User: A proline sits amid a helical face of my target, a TfoX/Sxy family protein, with charged residues around it. How does my nanobody meet that surface?

Target: MNSTPRLLHDRFLFDAAFNEVRDIDAPVHEGAMFGCPAAFVGRHIAFCVYGSGLGIKLPAERAAALVQSGRAFAFQPYGRSAMNEWVELRIERDRVDEIAPVLAEAIRFAQRDQSGA

Starting nanobody: EVQLVESGGGLVQPGGSLTLSCAASGFTVSDYDMAWYRQAPGKKRELVAAILSNDFPIYMDSVKGRFTISRDNAKNSVYLQMNSLRAEDTAVYYCARWGSWTSRYASWGQGTLVTVSS

Folding the sequences together gives this model.
């Protein structure tokens, strides 16, 4: 649309998502994964923005169920094979509150992965 | 057709209790993540509590320890037990089902008003 370099990752989408869950009872903080803005608990990623979509890390069985039921897309960054513990949601910034429960689930999953690494 | 009908709202004194109910039709509540949201006058709608399809509950800090979300699969219903109510809990409470990515739409009820006032 514009002649300027295209932004690869929608920072405003990430900010909206992070704001919906920043007050969860967990020590969530912002970071980055391969240049994608991301939310972490400790060193464990919970979710990120890749392009215009939200990548969300969940237990593999949960992620598979969401994709199989049509409630999420497989997360395939750069066209790669689907990642077992990830799904992708495509939602506009003004509706991100509607997926707050799955964002919170991802934070809890990252929090429970506390094996001491 | 997916429908969610909230009930149980009303006027209650601070420190009191209410139970909100959400009767669902057109789908099985145990197959979906279900949530309660609220919207106070002049404020954005906010998540209050969620119950995931595996029965795991999630609470926001403002209600943790005071509210309990639960599901009754036989009645295809979701509940929010609200204890130790405060004036700040005054809001319209909405039941929601998390939708599919392709629909981009949570299914919402019409809401039930909770007023906490002396």
């Amino acid at each position: 649309m514009n002649s300027t370099p295209r932004l690869l990752h929608d920072r405003f989408l990430f900010d909206a998502a992070f704001n919906e869950v920043r007050d969860i009872d967990a020590p969530v903080h912002e970071g980055a994964m391969f240049g994608c803005p991301a939310a972490f608990v400790g060193r464990h990623i919970a979710f990120c923005v890749y392009g215009s979509g939200l990548g969300i890390k969940l237990p593999a069985e949960r992620a598979a169920a969401l994709v199989q039921s049509g409630r999420a897309f497989a997360f395939q960054p750069y066209g790669r094979s689907a990642m077992n513990e990830w799904v992708e949601l495509r939602i506009e910034r003004d509706r991100v509150d509607e997926i707050a429960p799955v964002l919170a689930e991802a934070i809890r999953f990252a929090q429970r992965d506390q094996s001491g690494a | 057709e997916v429908q969610l009908v909230e009930s149980g709202g009303g006027l209650v004194q601070p420190g009191g209790s209410l139970t909100l109910s959400c009767a669902a039709s057109g789908f099985t509540v145990s197959d979906y993540d279900m949530a309660w949201y609220r919207q106070a006058p002049g404020k954005k709608r906010e998540l209050v509590a969620a119950i995931l399809s595996n029965d795991f509950p999630i609470y926001m800090d403002s209600v943790k320890g005071r509210f309990t979300i639960s599901r009754d699969n036989a009645k295809n219903s979701v509940y929010l037990q609200m204890n130790s109510l405060r004036a700040e809990d005054t809001a319209v409470y909405y039941c929601a089902r998390w939708g599919s990515w392709t629909s981009r739409y949570a299914s919402w009820g019409q809401g039930t008003l909770v007023t906490v006032s002396s």

Expert: That proline, target Pro101, lies against binder Tyr37, Leu47 and Ala50. Nearby, binder Trp98 covers a largely hydrophobic patch. Numbering is sequential along each chain, with no antibody scheme. All structures and binding changes here are computed, and none is confirmed by measurement. Each trial changes the binder and is compared with the baseline, the best design so far.

User: Binder Ala50 and Leu52, in CDR2, rest on target Pro101 and Glu105 respectively. How would binding shift with A50V+L52W?

Expert: It would likely weaken, so the baseline stays. The variant cannot be placed reliably, leaving no contacts to interpret. One or both larger side chains may crowd the helix.

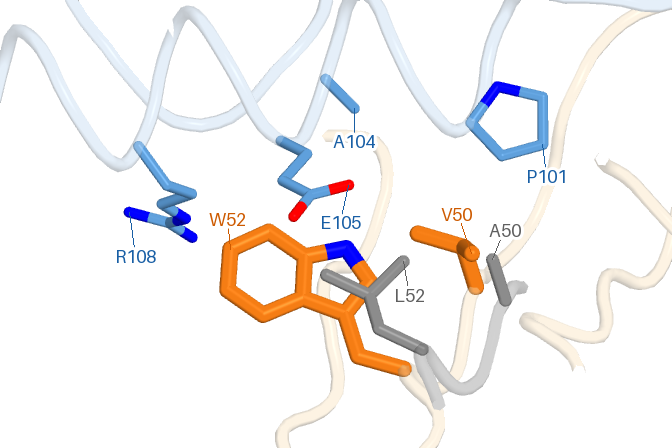
A50V+L52W near target Pro101, Ala104, Glu105 and Arg108, with old side chains gray, new ones orange and target residues blue. Only one of the repeated predictions is pictured each time, with dashes for its possible hydrogen bonds; the text follows the consensus of the predictions, so the two can differ.

User: Binder Phe56 lies against target Arg108, and binder Thr102 grazes target Gly70. What happens with F56D+T102N?

Expert: Binding probably improves, and this becomes the baseline. Asp56 only brushes target Arg108 and Asn102 remains marginal, but the backbone of binder Pro57 gains a hydrogen bond to that arginine. An acid plausibly suits this basic neighborhood, though neither change is tested alone.

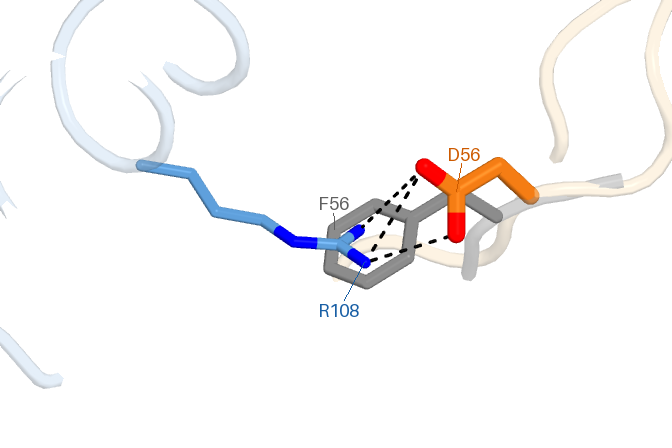
F56D beside target Arg108.

User: In CDR3, Ser100 skims target Arg71, while Tyr105 leans on target Arg95 and Glu98. Claim: S100V+Y105H and the baseline bind about equally. True or false?

Expert: False; the variant is predicted to bind worse and is dropped. Val100 stays peripheral. His105 hydrogen-bonds to target Arg95 but leaves Glu98, so the smaller ring may give up useful packing.

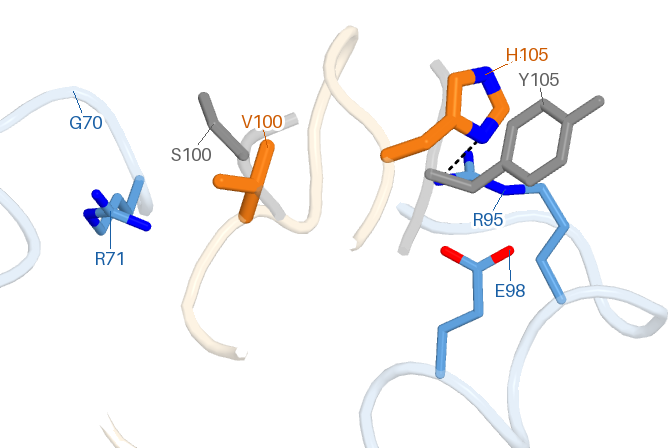
S100V+Y105H with target Gly70, Arg71, Arg95 and Glu98.

User: Binder Trp101 contacts target Arg71, Phe73, Leu89 and Arg90 in the starting model, but only grazes Gly70 in the baseline. How would binding shift with W101T?

Expert: It would probably strengthen greatly, and the change is carried forward. Thr101 has no consistent target partner, so contacts do not explain the gain. Shedding a bulky, poorly anchored ring may help CDR3 settle.

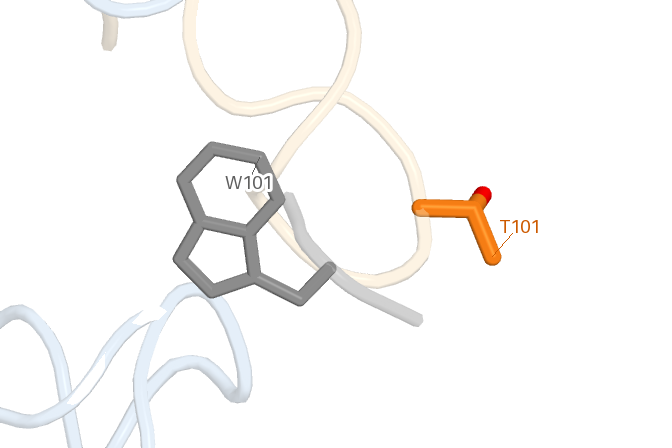
W101T, with the old binder laid onto the new pose and no target residue close enough to draw.

User: Binder Trp98 covers target Leu66, Leu89, Ile99 and Val102. Binder Ala106 touches target Glu98 and hydrogen-bonds to it through its backbone. What happens with W98F+A106I?

Expert: Binding probably deteriorates sharply, so neither is kept. Phe98 reaches only target Ile99 and Val102. Ile106 still touches target Glu98 but loses the hydrogen bond, while binder Arg104 gains a salt bridge to that glutamate. Reduced hydrophobic coverage and the missing bond could both contribute.

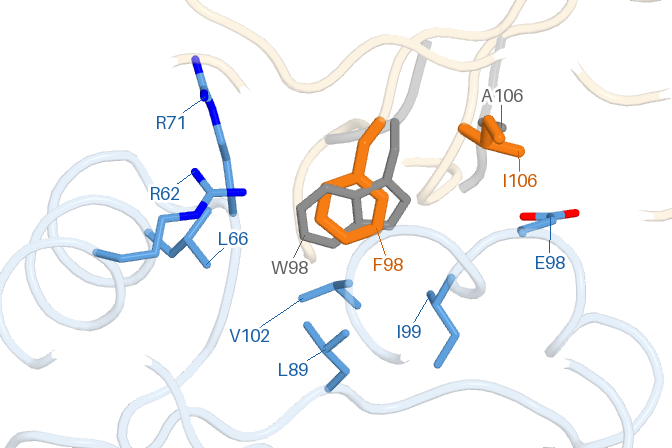
W98F+A106I with target residues including Leu66, Leu89, Glu98, Ile99 and Val102.

User: Claim: A106L alone, replacing that alanine against target Glu98, leaves binding about equal. True or false?

Expert: False; predicted binding is worse, and alanine stays. Leu106 touches target Glu98 without the backbone hydrogen bond, and binder Trp108 loses its packing there. A larger side chain probably holds the backbone away.

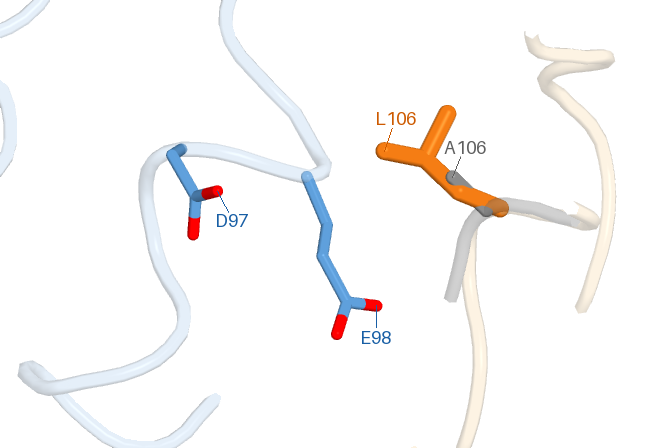
A106L beside target Asp97 and Glu98.

User: In CDR1, the backbone of Asp31 hydrogen-bonds to target Arg71. How would binding shift with D31K?

Expert: It would likely weaken greatly, so the baseline holds. Lys31 hardly reaches that arginine, which now contacts binder Thr101. Repulsion between positive charges is plausible, but the lost bond uses the backbone, so the effect may be indirect.

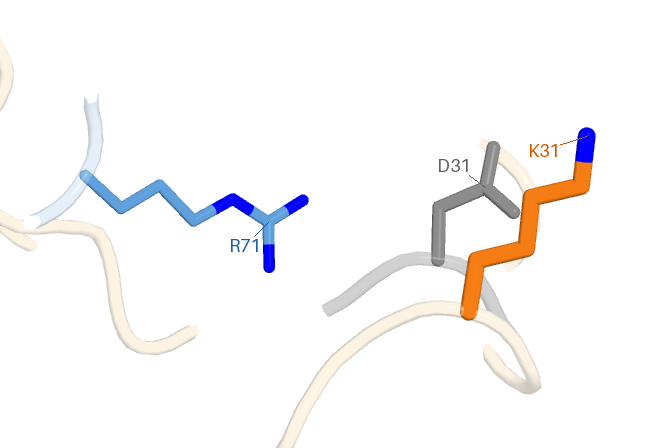
D31K beside target Arg71.

User: What happens when the binder carries A106F, replacing the alanine whose backbone bonds to target Glu98?

Expert: Binding probably deteriorates severely, and the change is discarded. Phe106 touches the glutamate without that bond, and binder Arg104 and Tyr105 lose their packing against target Arg90 and Arg95. Isoleucine, leucine and phenylalanine all lose the same bond, suggesting that this position needs a small residue.

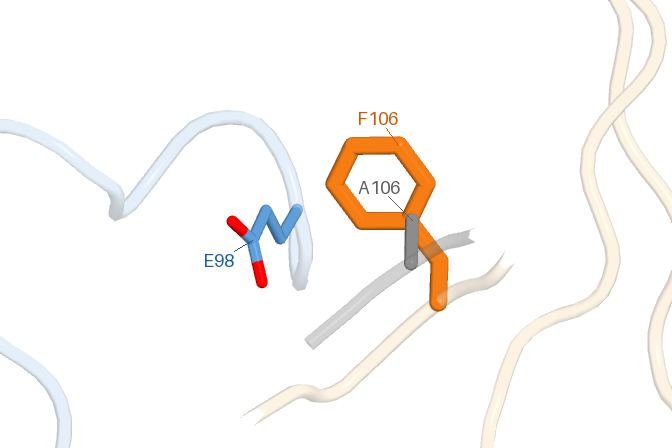
A106F beside target Glu98.

User: Binder Ser103 lightly brushes target Gly70 and Arg71. Claim: S103W and the baseline bind about equally. True or false?

Expert: False; the variant is expected to bind worse, so serine stays. Trp103 finds no stable partner, and binder Ala106 loses its packing on target Glu98. The ring may disturb the loop while adding nothing to the interface.

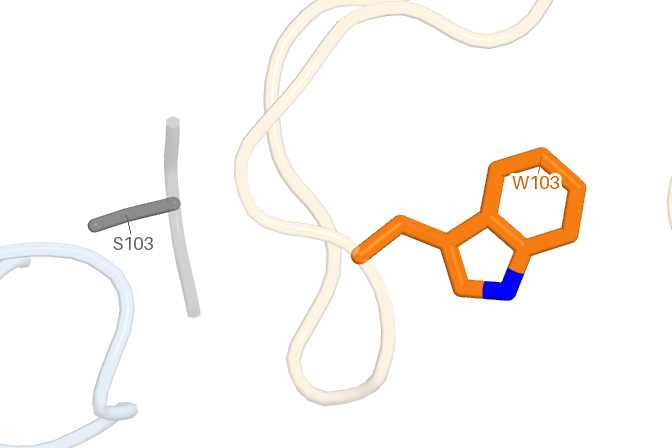
S103W, with the old binder laid onto the new pose and no target residue near enough to show.

User: Binder Asp56 now forms salt bridges with target Arg108 and Arg112, and binder Trp98 covers its hydrophobic patch. How would binding shift with D56F+W98F?

Expert: It would likely weaken a great deal, so both are dropped. Phe56 rests on target Arg108 but cannot form salt bridges, and binder Pro57 loses its backbone bond there. Phe98 again misses target Leu66 and Leu89, and the bridge from binder Lys44 to target Glu20 disappears. Either change could be costly.

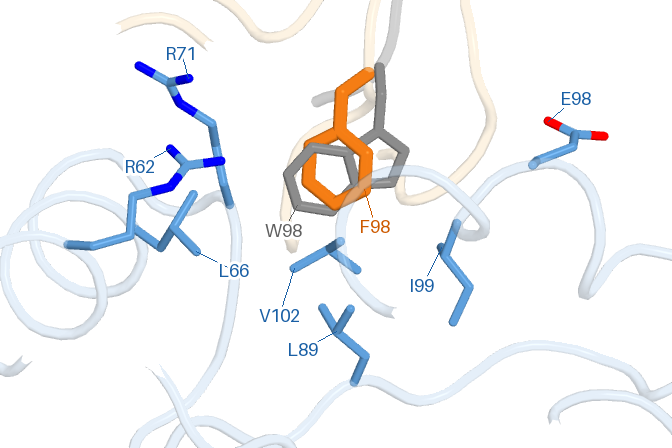
W98F with target residues including Leu66, Leu89, Ile99 and Val102.

User: Binder Asp33 forms a salt bridge with target Arg62, close to the like-charged Glu105. Binder Tyr105 hydrogen-bonds to target Glu92 and leans on Arg95. What happens with D33S+Y105W?

Expert: Binding probably deteriorates greatly, leaving the baseline unchanged. Ser33 loses the bridge. Trp105 trades the tyrosine's partners for target Leu89, Ile91, Glu98 and Ile99, with a backbone bond to Glu98. The lost polar pairings may outweigh the new packing, though the changes cannot be separated.

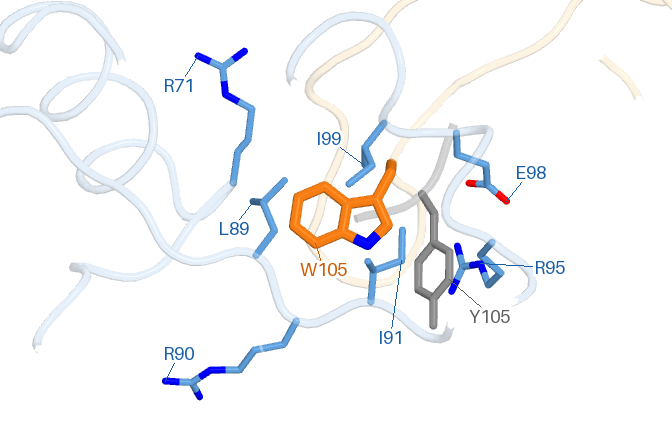
Y105W with target residues including Leu89, Ile91, Arg95, Glu98 and Ile99.

User: Binder Tyr32 rests against target Arg71, while binder Tyr59 skims target Ile24 and Asp25. Claim: Y32I+Y59K binds about as well as the baseline. True or false?

Expert: False; modelled binding is worse, so neither is kept. Ile32 scarcely meets the arginine and Lys59 stays marginal, although binder Ser62 gains a hydrogen bond to target Asp23. Losing a flat aromatic face against arginine may be the cost.

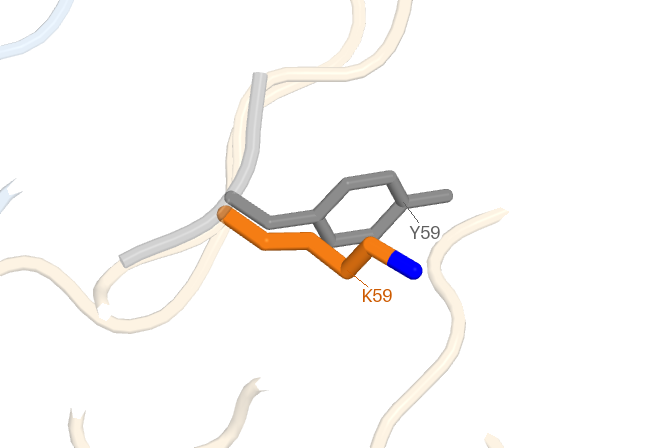
Y59K, with no target residue close enough to draw.

User: Binder Gly99 and Asn102 both graze target Arg71, and the asparagine also brushes target Gly70. How would binding shift with G99Y+N102Y?

Expert: It would likely weaken sharply, and the baseline stands. Tyr99 makes little contact, Tyr102 reaches target Phe73, and binder Ser100 bonds to the backbone of target Arg71, while binder Arg104 leaves target Arg90. These contacts hardly explain so large a loss. Replacing a flexible glycine or adding bulk may strain CDR3.

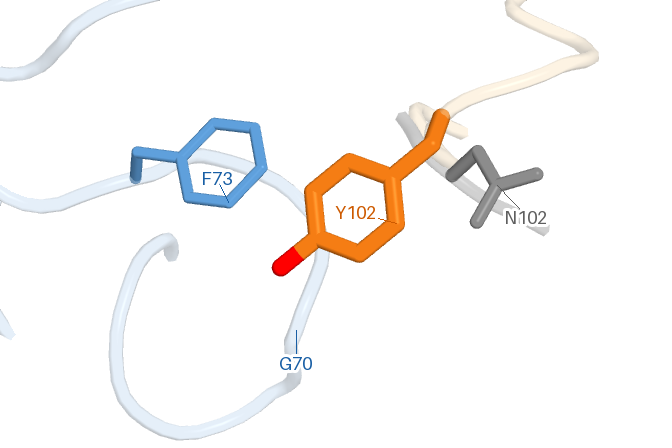
N102Y beside target Gly70 and Phe73.

User: What happens with D31W, at the aspartate whose backbone bonds to target Arg71?

Expert: Binding probably deteriorates greatly, so aspartate stays. Trp31 loses the bond and only skims the arginine. Since neutral tryptophan and positive lysine both fare badly, repulsion cannot be the whole explanation. A short, acidic side chain may help position this backbone.

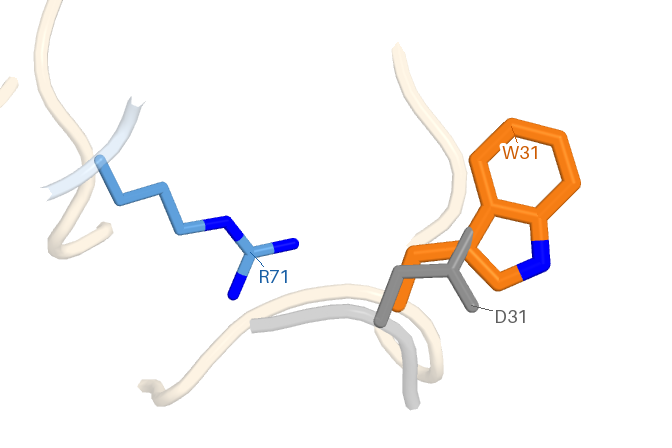
D31W beside target Arg71.

User: Claim: S103I, replacing the serine that brushes target Gly70 and Arg71, leaves binding about level. True or false?

Expert: False; predicted binding is far worse, and serine stays. Ile103 has no lasting target contact, so the interface offers little explanation. Together with S103W, this suggests that the loop prefers a small polar residue here.

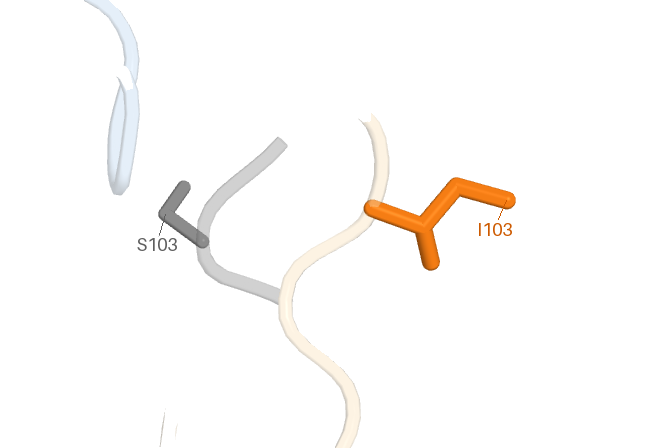
S103I, with the old binder laid onto the new pose and no target residue within drawing range.

User: The backbone of binder Pro57 bonds to target Arg108, and binder Arg104 lies against target Arg90. How would binding shift with P57Y+R104T?

Expert: It would probably strengthen, making this the baseline. Tyr57 keeps the backbone bond, and Thr104 settles against target Ile91. Binder Asp33 and Leu52 gain packing on target Pro101 as binder Ala50 loses it, and binder Asp56 gives up its bridge to target Arg108. Removing a positive charge near the target's arginines may help, but neither change is isolated.

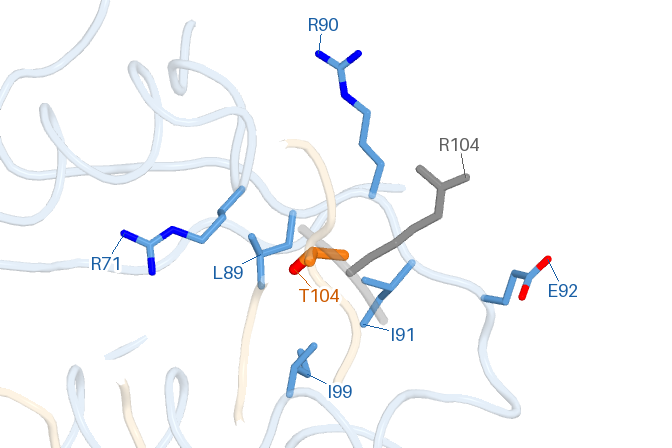
R104T with target residues including Leu89, Arg90, Ile91 and Glu92.

User: Binder Tyr57 holds that backbone bond, and binder Ile58 nestles among target Ile24, Ala104 and Arg108. What happens with Y57E+I58E?

Expert: Binding probably deteriorates severely, so both are dropped. No dependable pose emerges to explain why. Despite the nearby arginine, a glutamate at position 58 would put charge against nonpolar side chains, which is likely unfavorable.

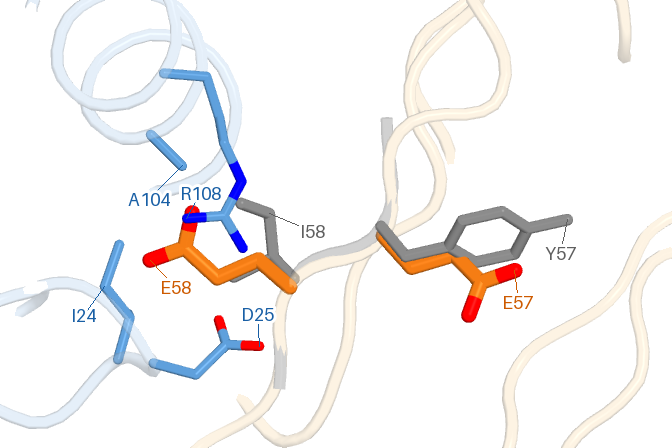
Y57E+I58E laid onto the earlier design's pose, with target Ile24, Asp25, Ala104 and Arg108.

User: Which design comes out best overall?

Expert: The one carrying F56D+P57Y+W101T+T102N+R104T, predicted to bind far better than the start, with a confidently modelled interface.

Final nanobody: EVQLVESGGGLVQPGGSLTLSCAASGFTVSDYDMAWYRQAPGKKRELVAAILSNDDYIYMDSVKGRFTISRDNAKNSVYLQMNSLRAEDTAVYYCARWGSTNSTYASWGQGTLVTVSS

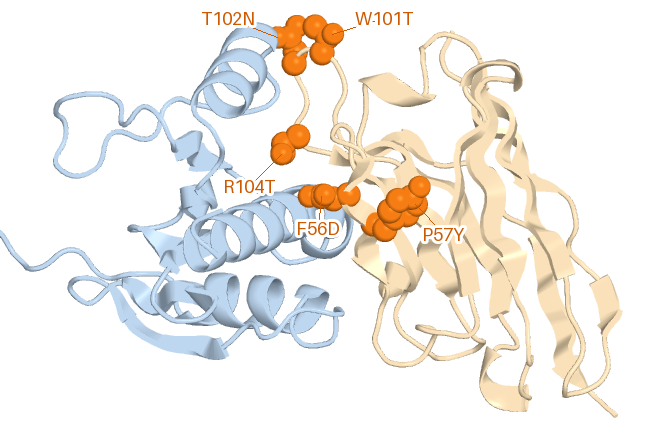
The final complex, with the target pale blue, the binder pale orange and side chains that differ from the start as orange spheres.

User: What does this target want from a binder?

Expert: The predictions favor a hydrophobic center ringed by complementary charges. In the final model, binder Trp98 spans target Leu66, Ile99, Pro101 and Val102, while binder Leu52 and Ile58 lie along the same helix. Binder Asp33 and Asp56 pair with target Arg62 and Arg112, and binder Tyr105 combines ring packing with a hydrogen bond to the backbone of target Glu92. These positions change only in paired trials, so their individual importance is inferred. Binder Lys44, Arg45 and Lys64, never varied, bridge to target Glu20, Asp97 and Asp25.

Single changes give the clearest predicted preferences in the binder: aspartate at 31, threonine over tryptophan at 101, serine at 103 and alanine at 106. The predictions favor keeping those positions compact, preserving the backbone bond to target Glu98, and avoiding both charge against nonpolar patches and bulky loop residues with nothing to rest on.